Client: The target is the Pseudomonas antitoxin YdaS, from the YdaST toxin-antitoxin system.

Target sequence: MTFDEALKHFGSGKAIGDALGVSTSRVSQCRSSGGFSYPMQCVLEKESGGRLVASRQDVPSAESVKGAVG

Starting nanobody, numbered sequentially along the chain: QVQLQESGGGLVQAGGSLRLSCAASGRTSSIALMGWFRQAPGKEREFVAAVRLDSGRTYNADSVKGRFTISRDNAKNTVSLQMNSLKPEDTAVYYCAALEGDFGDDDDYDYWGQGTQVTVSS

Here is the predicted structure of the unmutated complex.
Amino acid sequence: MTFDEALKHFGSGKAIGDALGVSTSRVSQCRSSGGFSYPMQCVLEKESGGRLVASRQDVPSAESVKGAVG
Amino acid sequence: QVQLQESGGGLVQAGGSLRLSCAASGRTSSIALMGWFRQAPGKEREFVAAVRLDSGRTYNADSVKGRFTISRDNAKNTVSLQMNSLKPEDTAVYYCAALEGDFGDDDDYDYWGQGTQVTVSS
């Protein structure tokens, strides 16, 4: 999912943060970086009941993912 | 910086059980979520399970629901994946992952372990 898709579904940066267990500052960093990491997207998919879908195409550039590139 | 160390991988027969563990060290107080991903040969890495460290809420991929259980240690720096009713299609390298919840000045988030091989023979 894209950041804008998650924002539409959850309604606010705070609601996204609550779904991930992260701060609103962290959510803002995700927006600035071009979206969510794949682990984050997987959690958001589950929190949305499958209404949002995790997609590797929506993961920011490979340098944003620490360790192995997935 | 956070370091993740997996253990518990190995060879097991179909229908068997295996328990993976992941220990986090370093700046662990900022970790919001820990989980497991797996990658089979020729496939992309896929989500297996995750647990929130603030609440203990768990998430499972549909493919492992009812067979795998993620849990956290009382210390909150260790997570485990109990894998029951293992199938040959569960064969993969299993990776521990951690997500930072708050602080951004160090620029490090989405930490990964080295991976541990799980092989399920028929």

Consultant: Every structure and binding effect here is computed, not measured.

Client: What happens with L99K+D102N, both in the nanobody's CDR3?

Consultant: The pair is predicted to destabilize the complex severely. Originally, Leu99 rests against target Met40 and Asp102 hydrogen-bonds to target Ser23, whereas the mutant has no reliable docked position. A charged lysine may be costly beside a nonpolar methionine, but the two effects cannot be separated. The starting design remains the running best.

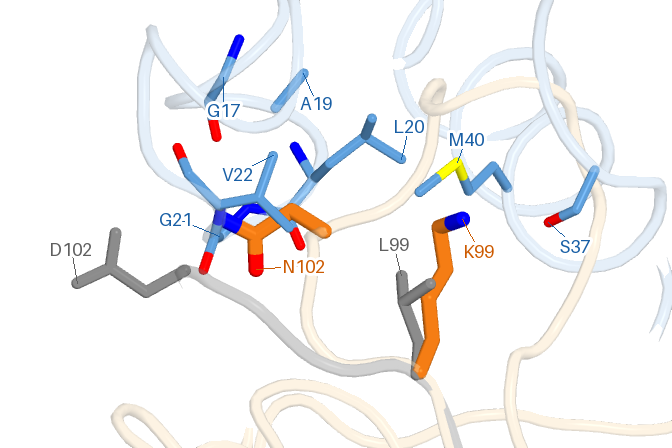
L99K+D102N is overlaid on the earlier pose near target Ser37 and Met40, with old side chains gray, new ones orange and target residues blue. In every panel, a dashed line is a polar contact in that particular model; the discussion ignores those that don't recur across predictions.

Client: How about R52Q, in CDR2?

Consultant: It is predicted to diminish binding. Arg52 hydrogen-bonds to the backbone of target Asp18. Glutamine bonds to the Ala19 backbone instead and lies against target Leu20 and Gly21, while nanobody Tyr59 also gains a bond to Ala19. The new contacts evidently fail to compensate, perhaps because arginine's reach and charge matter here. The substitution is dropped.

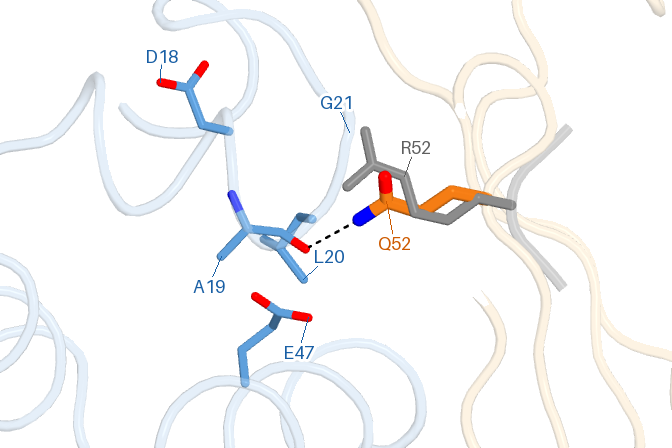
R52Q is shown with target Asp18, Ala19, Leu20, Gly21 and Glu47.

Client: And L33V+Y109W, in CDR1 and CDR3?

Consultant: The modelled interface deteriorates sharply. Leu33 originally meets target Val43, and Tyr109 lies against target Arg26. The mutant cannot be placed with confidence, so its contacts are unknown. Valine might fall short or tryptophan might crowd its neighbors, and neither is kept.

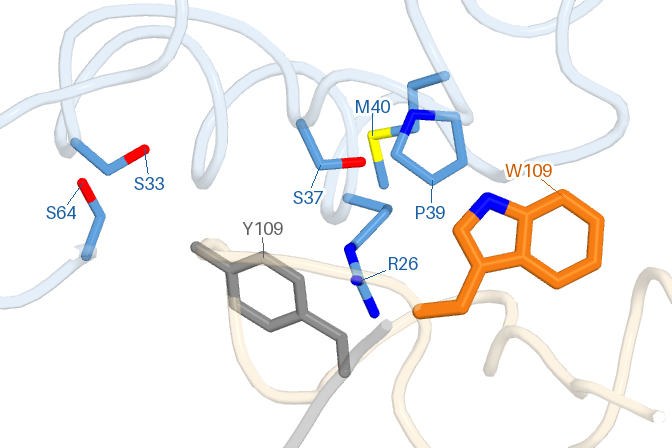
Y109W is shown with target Arg26, Ser33, Ser37 and Pro39.

Client: What about R52Q+G101E?

Consultant: This mutant is predicted to destabilize the complex. Gln52 bonds to the backbones of target Asp18 and Ala19 and touches Gly21, and nanobody Tyr59 again bonds to Ala19. In CDR3, Glu101 contacts target Val22 but lacks the backbone-to-backbone hydrogen bond that glycine makes with target Ser23. Since R52Q is unfavorable alone, the glutamate's share is unclear. The running best is unchanged.

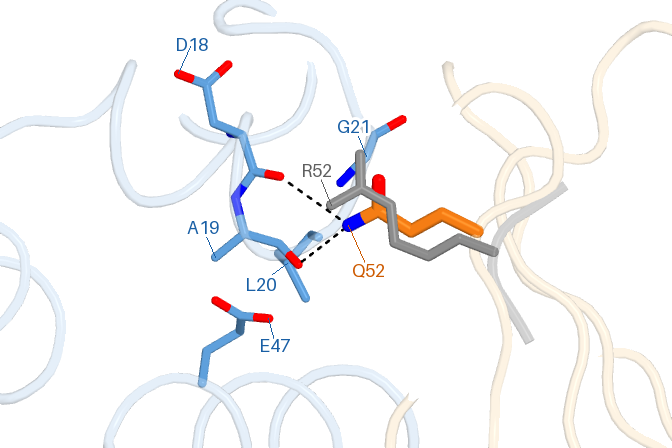
R52Q from this double mutant appears beside target Asp18, Ala19 and Gly21.

Client: What does G101R+G104S do in CDR3?

Consultant: It is predicted to boost binding. Arg101 keeps glycine's backbone-to-backbone bond with target Ser23, adds another from its backbone to that serine, and leans on target Val22. Ser104, like the glycine it replaces, only grazes target Gln29, and nanobody Glu100 loses its backbone bond to target Arg26. The contacts suggest that Arg101 anchors the loop more firmly, though neither substitution is tested alone. Both go into the new running best.

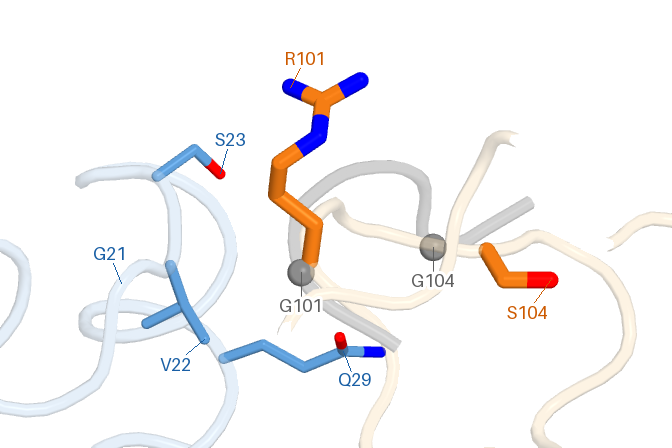
G101R+G104S is shown with target Gly21, Val22, Ser23 and Gln29.

Client: What if that design takes L99A?

Consultant: Predicted binding diminishes greatly. Leu99 sits against target Pro39 and Met40, while alanine makes no lasting contact and the nanobody shifts. Its framework Phe47 picks up target Tyr38 and Pro39, but its Phe37 loses target Tyr38 and Cys42, and its Glu44 loses a salt bridge to target Arg56. Position 99 seems to need nonpolar bulk to seat the whole interface, so alanine is rejected.

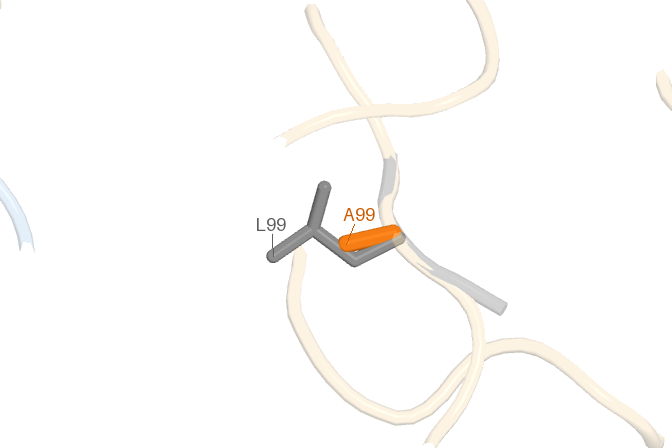
L99A is shown with the old binder laid onto the new pose and no target residue near enough to draw.

Client: And L99F at the same position?

Consultant: The modelled interface improves. Phenylalanine retains leucine's contacts with target Pro39 and Met40 and extends to Val22 and Val43. Nanobody Arg52 also gains contact with target Leu20. The larger ring probably fills this hydrophobic patch more completely, shielding more of it from water. Phe99 joins Arg101 and Ser104 in the running best.

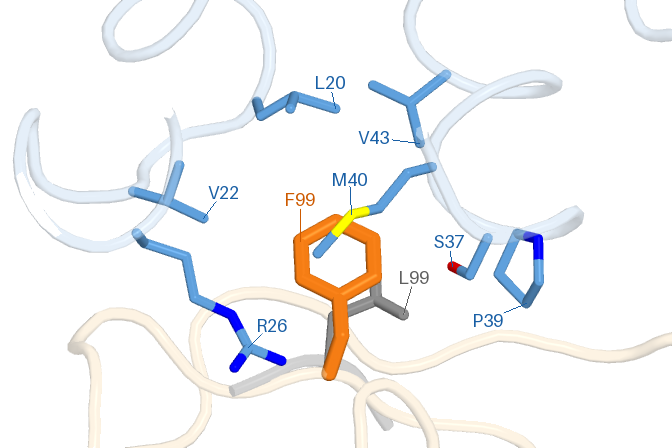
L99F is shown among target Val22, Pro39, Met40 and Val43.

Client: How does R52F fare on that background?

Consultant: It is predicted to destabilize the complex. In the running best, Arg52 bonds to the backbones of target Asp18 and Ala19, touches Leu20 and forms a salt bridge with Glu47. Phenylalanine contacts target Leu20 and Val43 but offers neither hydrogen-bond donors nor charge. Nonpolar contact appears a poor trade for that network, and arginine stays.

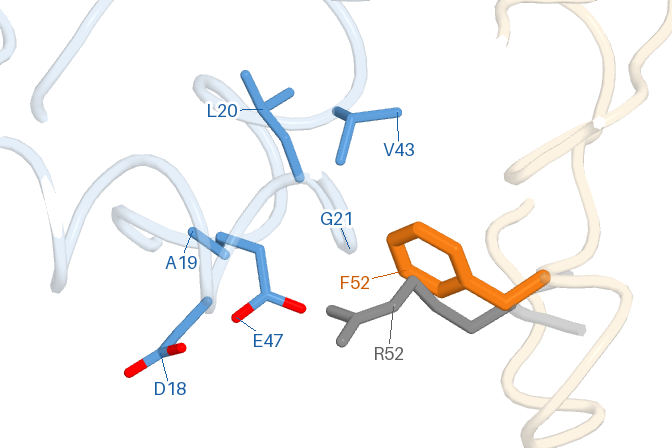
R52F is shown with target Asp18, Ala19, Leu20, Val43 and Glu47.

Client: What about F103Y, in CDR3?

Consultant: Predicted binding is essentially unchanged. Phe103 lies against target Ser25 and Gln29, while tyrosine keeps only Gln29. The added hydroxyl finds no hydrogen-bond partner on the target, and the Ser25 contact seems dispensable. The running best keeps phenylalanine.

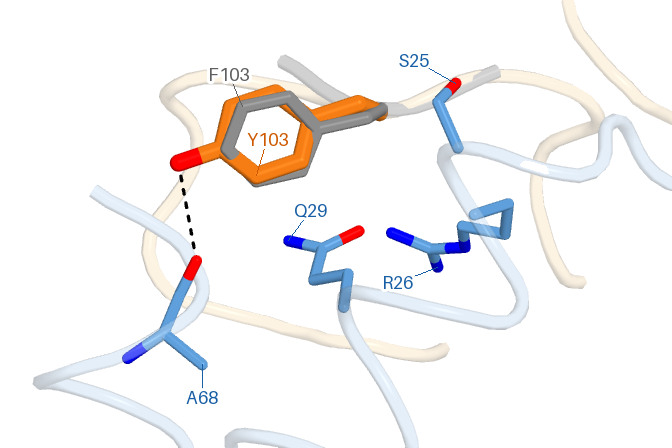
F103Y is shown near target Ser25, Arg26 and Gln29.

Client: And R52S+D102Y?

Consultant: Together they are predicted to destabilize the complex heavily. No dependable arrangement emerges, so the original bonds, from Arg52 to target Asp18, Ala19 and Glu47 and from Asp102 to target Ser23, have no counterparts to inspect. A short, neutral serine is a plausible cause, given the other replacements of Arg52, but tyrosine may contribute. Both are discarded.

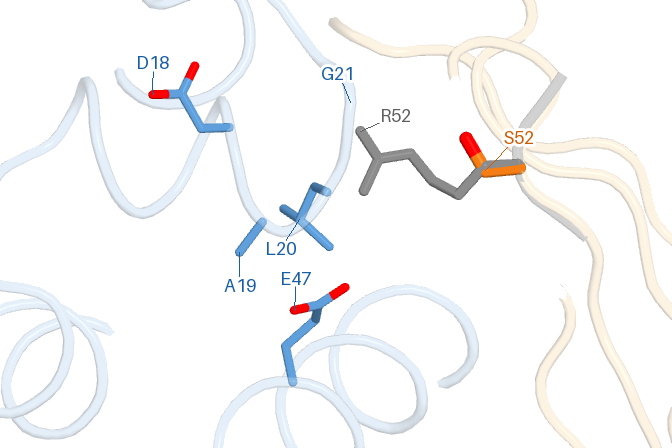
R52S is overlaid on the earlier pose beside target Asp18, Ala19 and Glu47.

Client: What comes of D102L+Y109F?

Consultant: The modelled interface holds about level. Leu102 gives up the hydrogen bond to target Ser23 and only brushes that residue and Arg26. In the running best, Tyr109 bonds to target Arg26, Ser33 and the Gln29 backbone, and rests against Gln29, Ser33 and Val65, whereas Phe109 has no persistent target contact. The contacts do not explain why so much loss costs so little. The pair is not adopted.

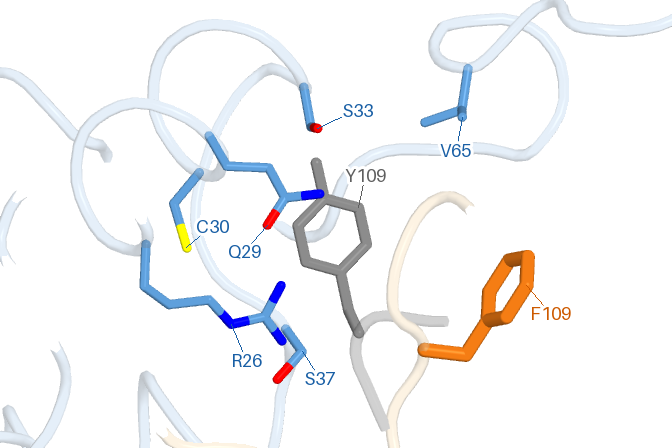
Y109F is shown with target Arg26, Gln29, Ser33 and Val65.

Client: How about R52Y+F99L?

Consultant: A steep drop in binding is predicted, and the mutant has no trustworthy binding geometry. It removes both Arg52, with its backbone bonds and salt bridge to target Glu47, and the Phe99 ring that spans target Val22, Pro39, Met40 and Val43. Leucine is already known to score below phenylalanine at 99, and tyrosine lacks arginine's charge, so both may contribute. The running best stands.

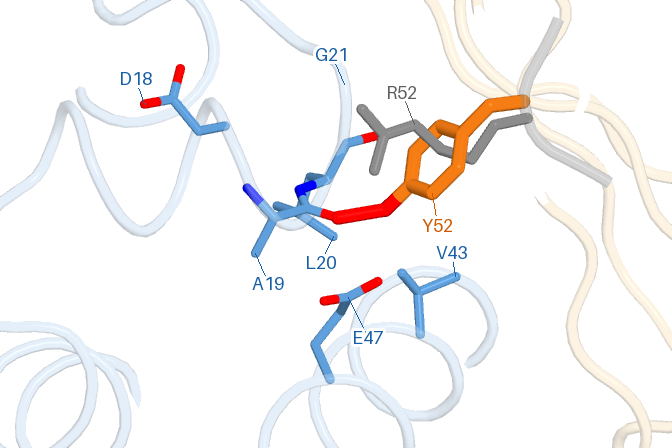
R52Y is shown with target Asp18, Ala19, Leu20, Val43 and Glu47.

Client: What does F103K do?

Consultant: It is predicted to leave the complex about as stable as before. Lysine keeps phenylalanine's contact with target Gln29 and loses the one with Ser25. With both tyrosine and lysine tolerated, this site seems to require no particular ring or charge. Lysine is not carried forward.

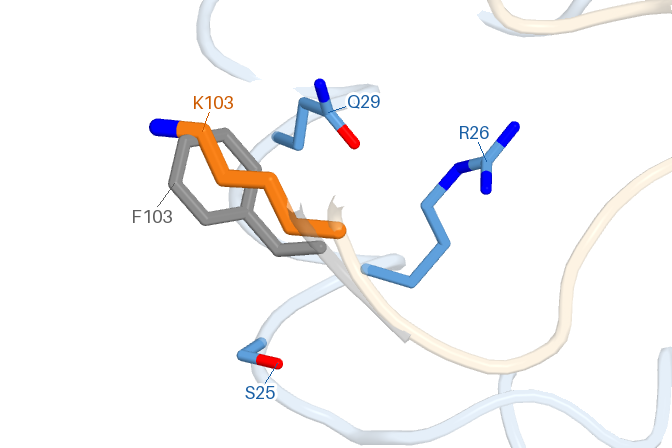
F103K is shown beside target Ser25, Arg26 and Gln29.

Client: And A32L, in CDR1?

Consultant: The modelled interface deteriorates drastically. Ala32 just skims target Leu20, Gly21 and Val22, and with leucine the nanobody cannot be docked convincingly. There may be no room for a larger side chain against this target loop, in which case light contact does not mean spare space. Alanine stays.

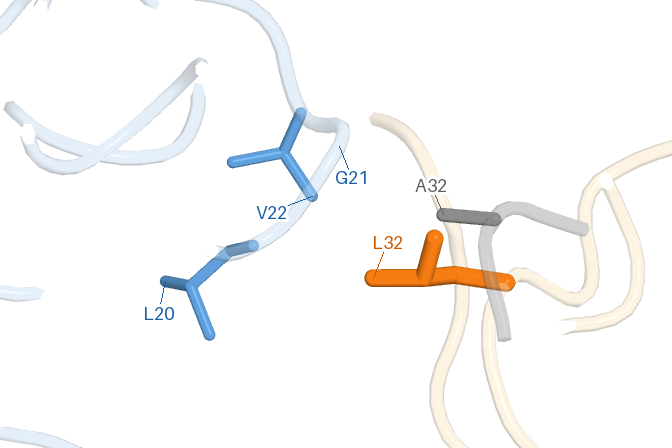
A32L is shown facing target Leu20, Gly21 and Val22.

Client: What about D102T?

Consultant: It is predicted to make no real difference to binding. Aspartate's hydrogen bond to target Ser23 disappears, and threonine only grazes Ser23 and Arg26. As with the Leu102 mutant, the bond appears expendable, perhaps because water can replace it. The running best retains Asp102.

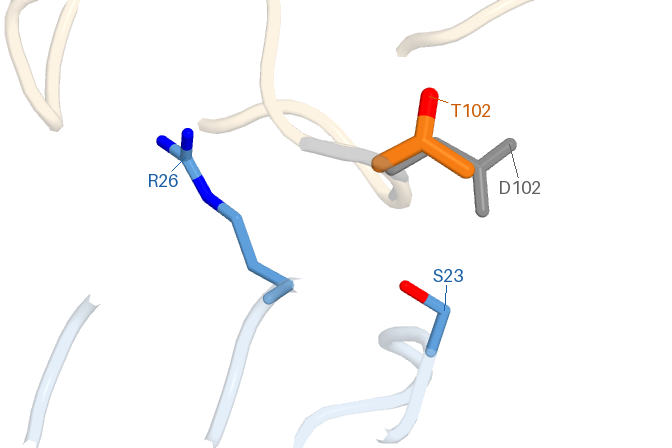
D102T is shown with target Ser23 and Arg26.

Client: And R57G, in CDR2?

Consultant: The modelled interface neither improves nor deteriorates appreciably. Arg57 forms a salt bridge with target Glu47, while glycine has no stable target contact. Elsewhere, nanobody Tyr109 gains bonds to the backbones of target Cys30 and Gly35 and touches Phe36, while nanobody Arg52 and Phe103 lose contact with target Leu20 and Ser25, respectively. The bridge may be redundant, since nanobody Arg52 and Tyr59 also engage Glu47 in the running best. That design keeps Arg57.

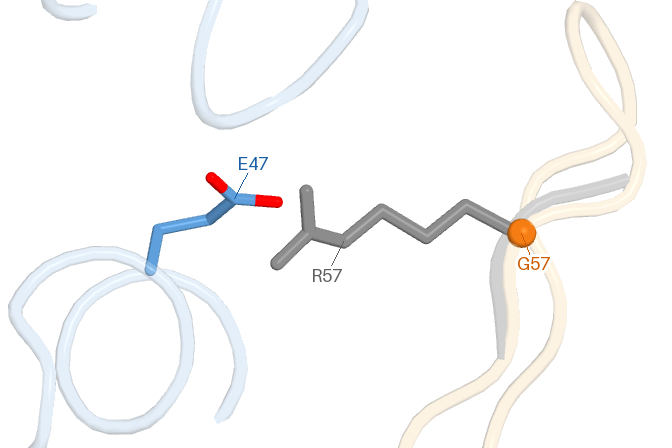
R57G is shown beside target Glu47.

Client: Which design is best overall?

Consultant: It is the one carrying L99F+G101R+G104S, which is predicted to bind far better than the starting nanobody and has a confidently modelled interface.

Final sequence: QVQLQESGGGLVQAGGSLRLSCAASGRTSSIALMGWFRQAPGKEREFVAAVRLDSGRTYNADSVKGRFTISRDNAKNTVSLQMNSLKPEDTAVYYCAAFERDFSDDDDYDYWGQGTQVTVSS

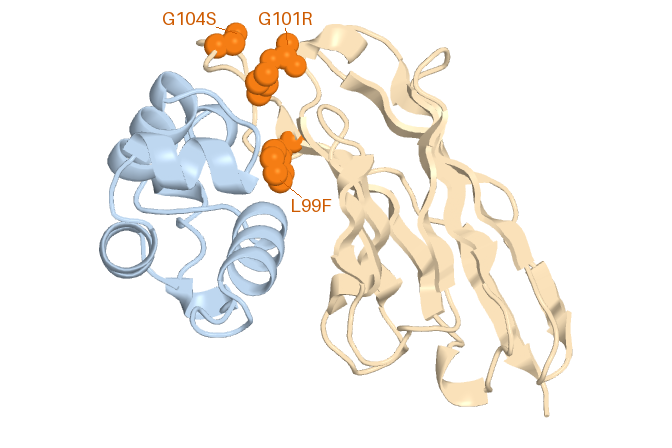
The whole final complex has the target in pale blue, the binder in pale orange and the side chains that differ from the start as orange spheres.

Client: So what does this target want from a binder?

Consultant: The predictions favor a large hydrophobic side chain at nanobody position 99, with phenylalanine the best of those tried, covering target Val22, Pro39, Met40 and Val43. At 52 they favor arginine, which reaches both target Glu47 and the backbones of Asp18 and Ala19. They also favor Arg101 together with Ser104, with the backbone at 101 bonded to target Ser23, and a small residue at 32.

Around these, nanobody Leu33, Phe37, Phe47, Tyr59 and Trp112 cover the target helix from Tyr38 to Glu47, while nanobody Glu44 and Asp62 pair with target Arg56 and Lys46. None of those is tested alone. Nanobody positions 57, 102 and 103 tolerate some change without gain, as does 109 with phenylalanine alongside Leu102.

The predictions argue against shrinking position 99, enlarging position 32 or replacing Arg52 with a neutral residue, and against the pairs L99K+D102N and L33V+Y109W.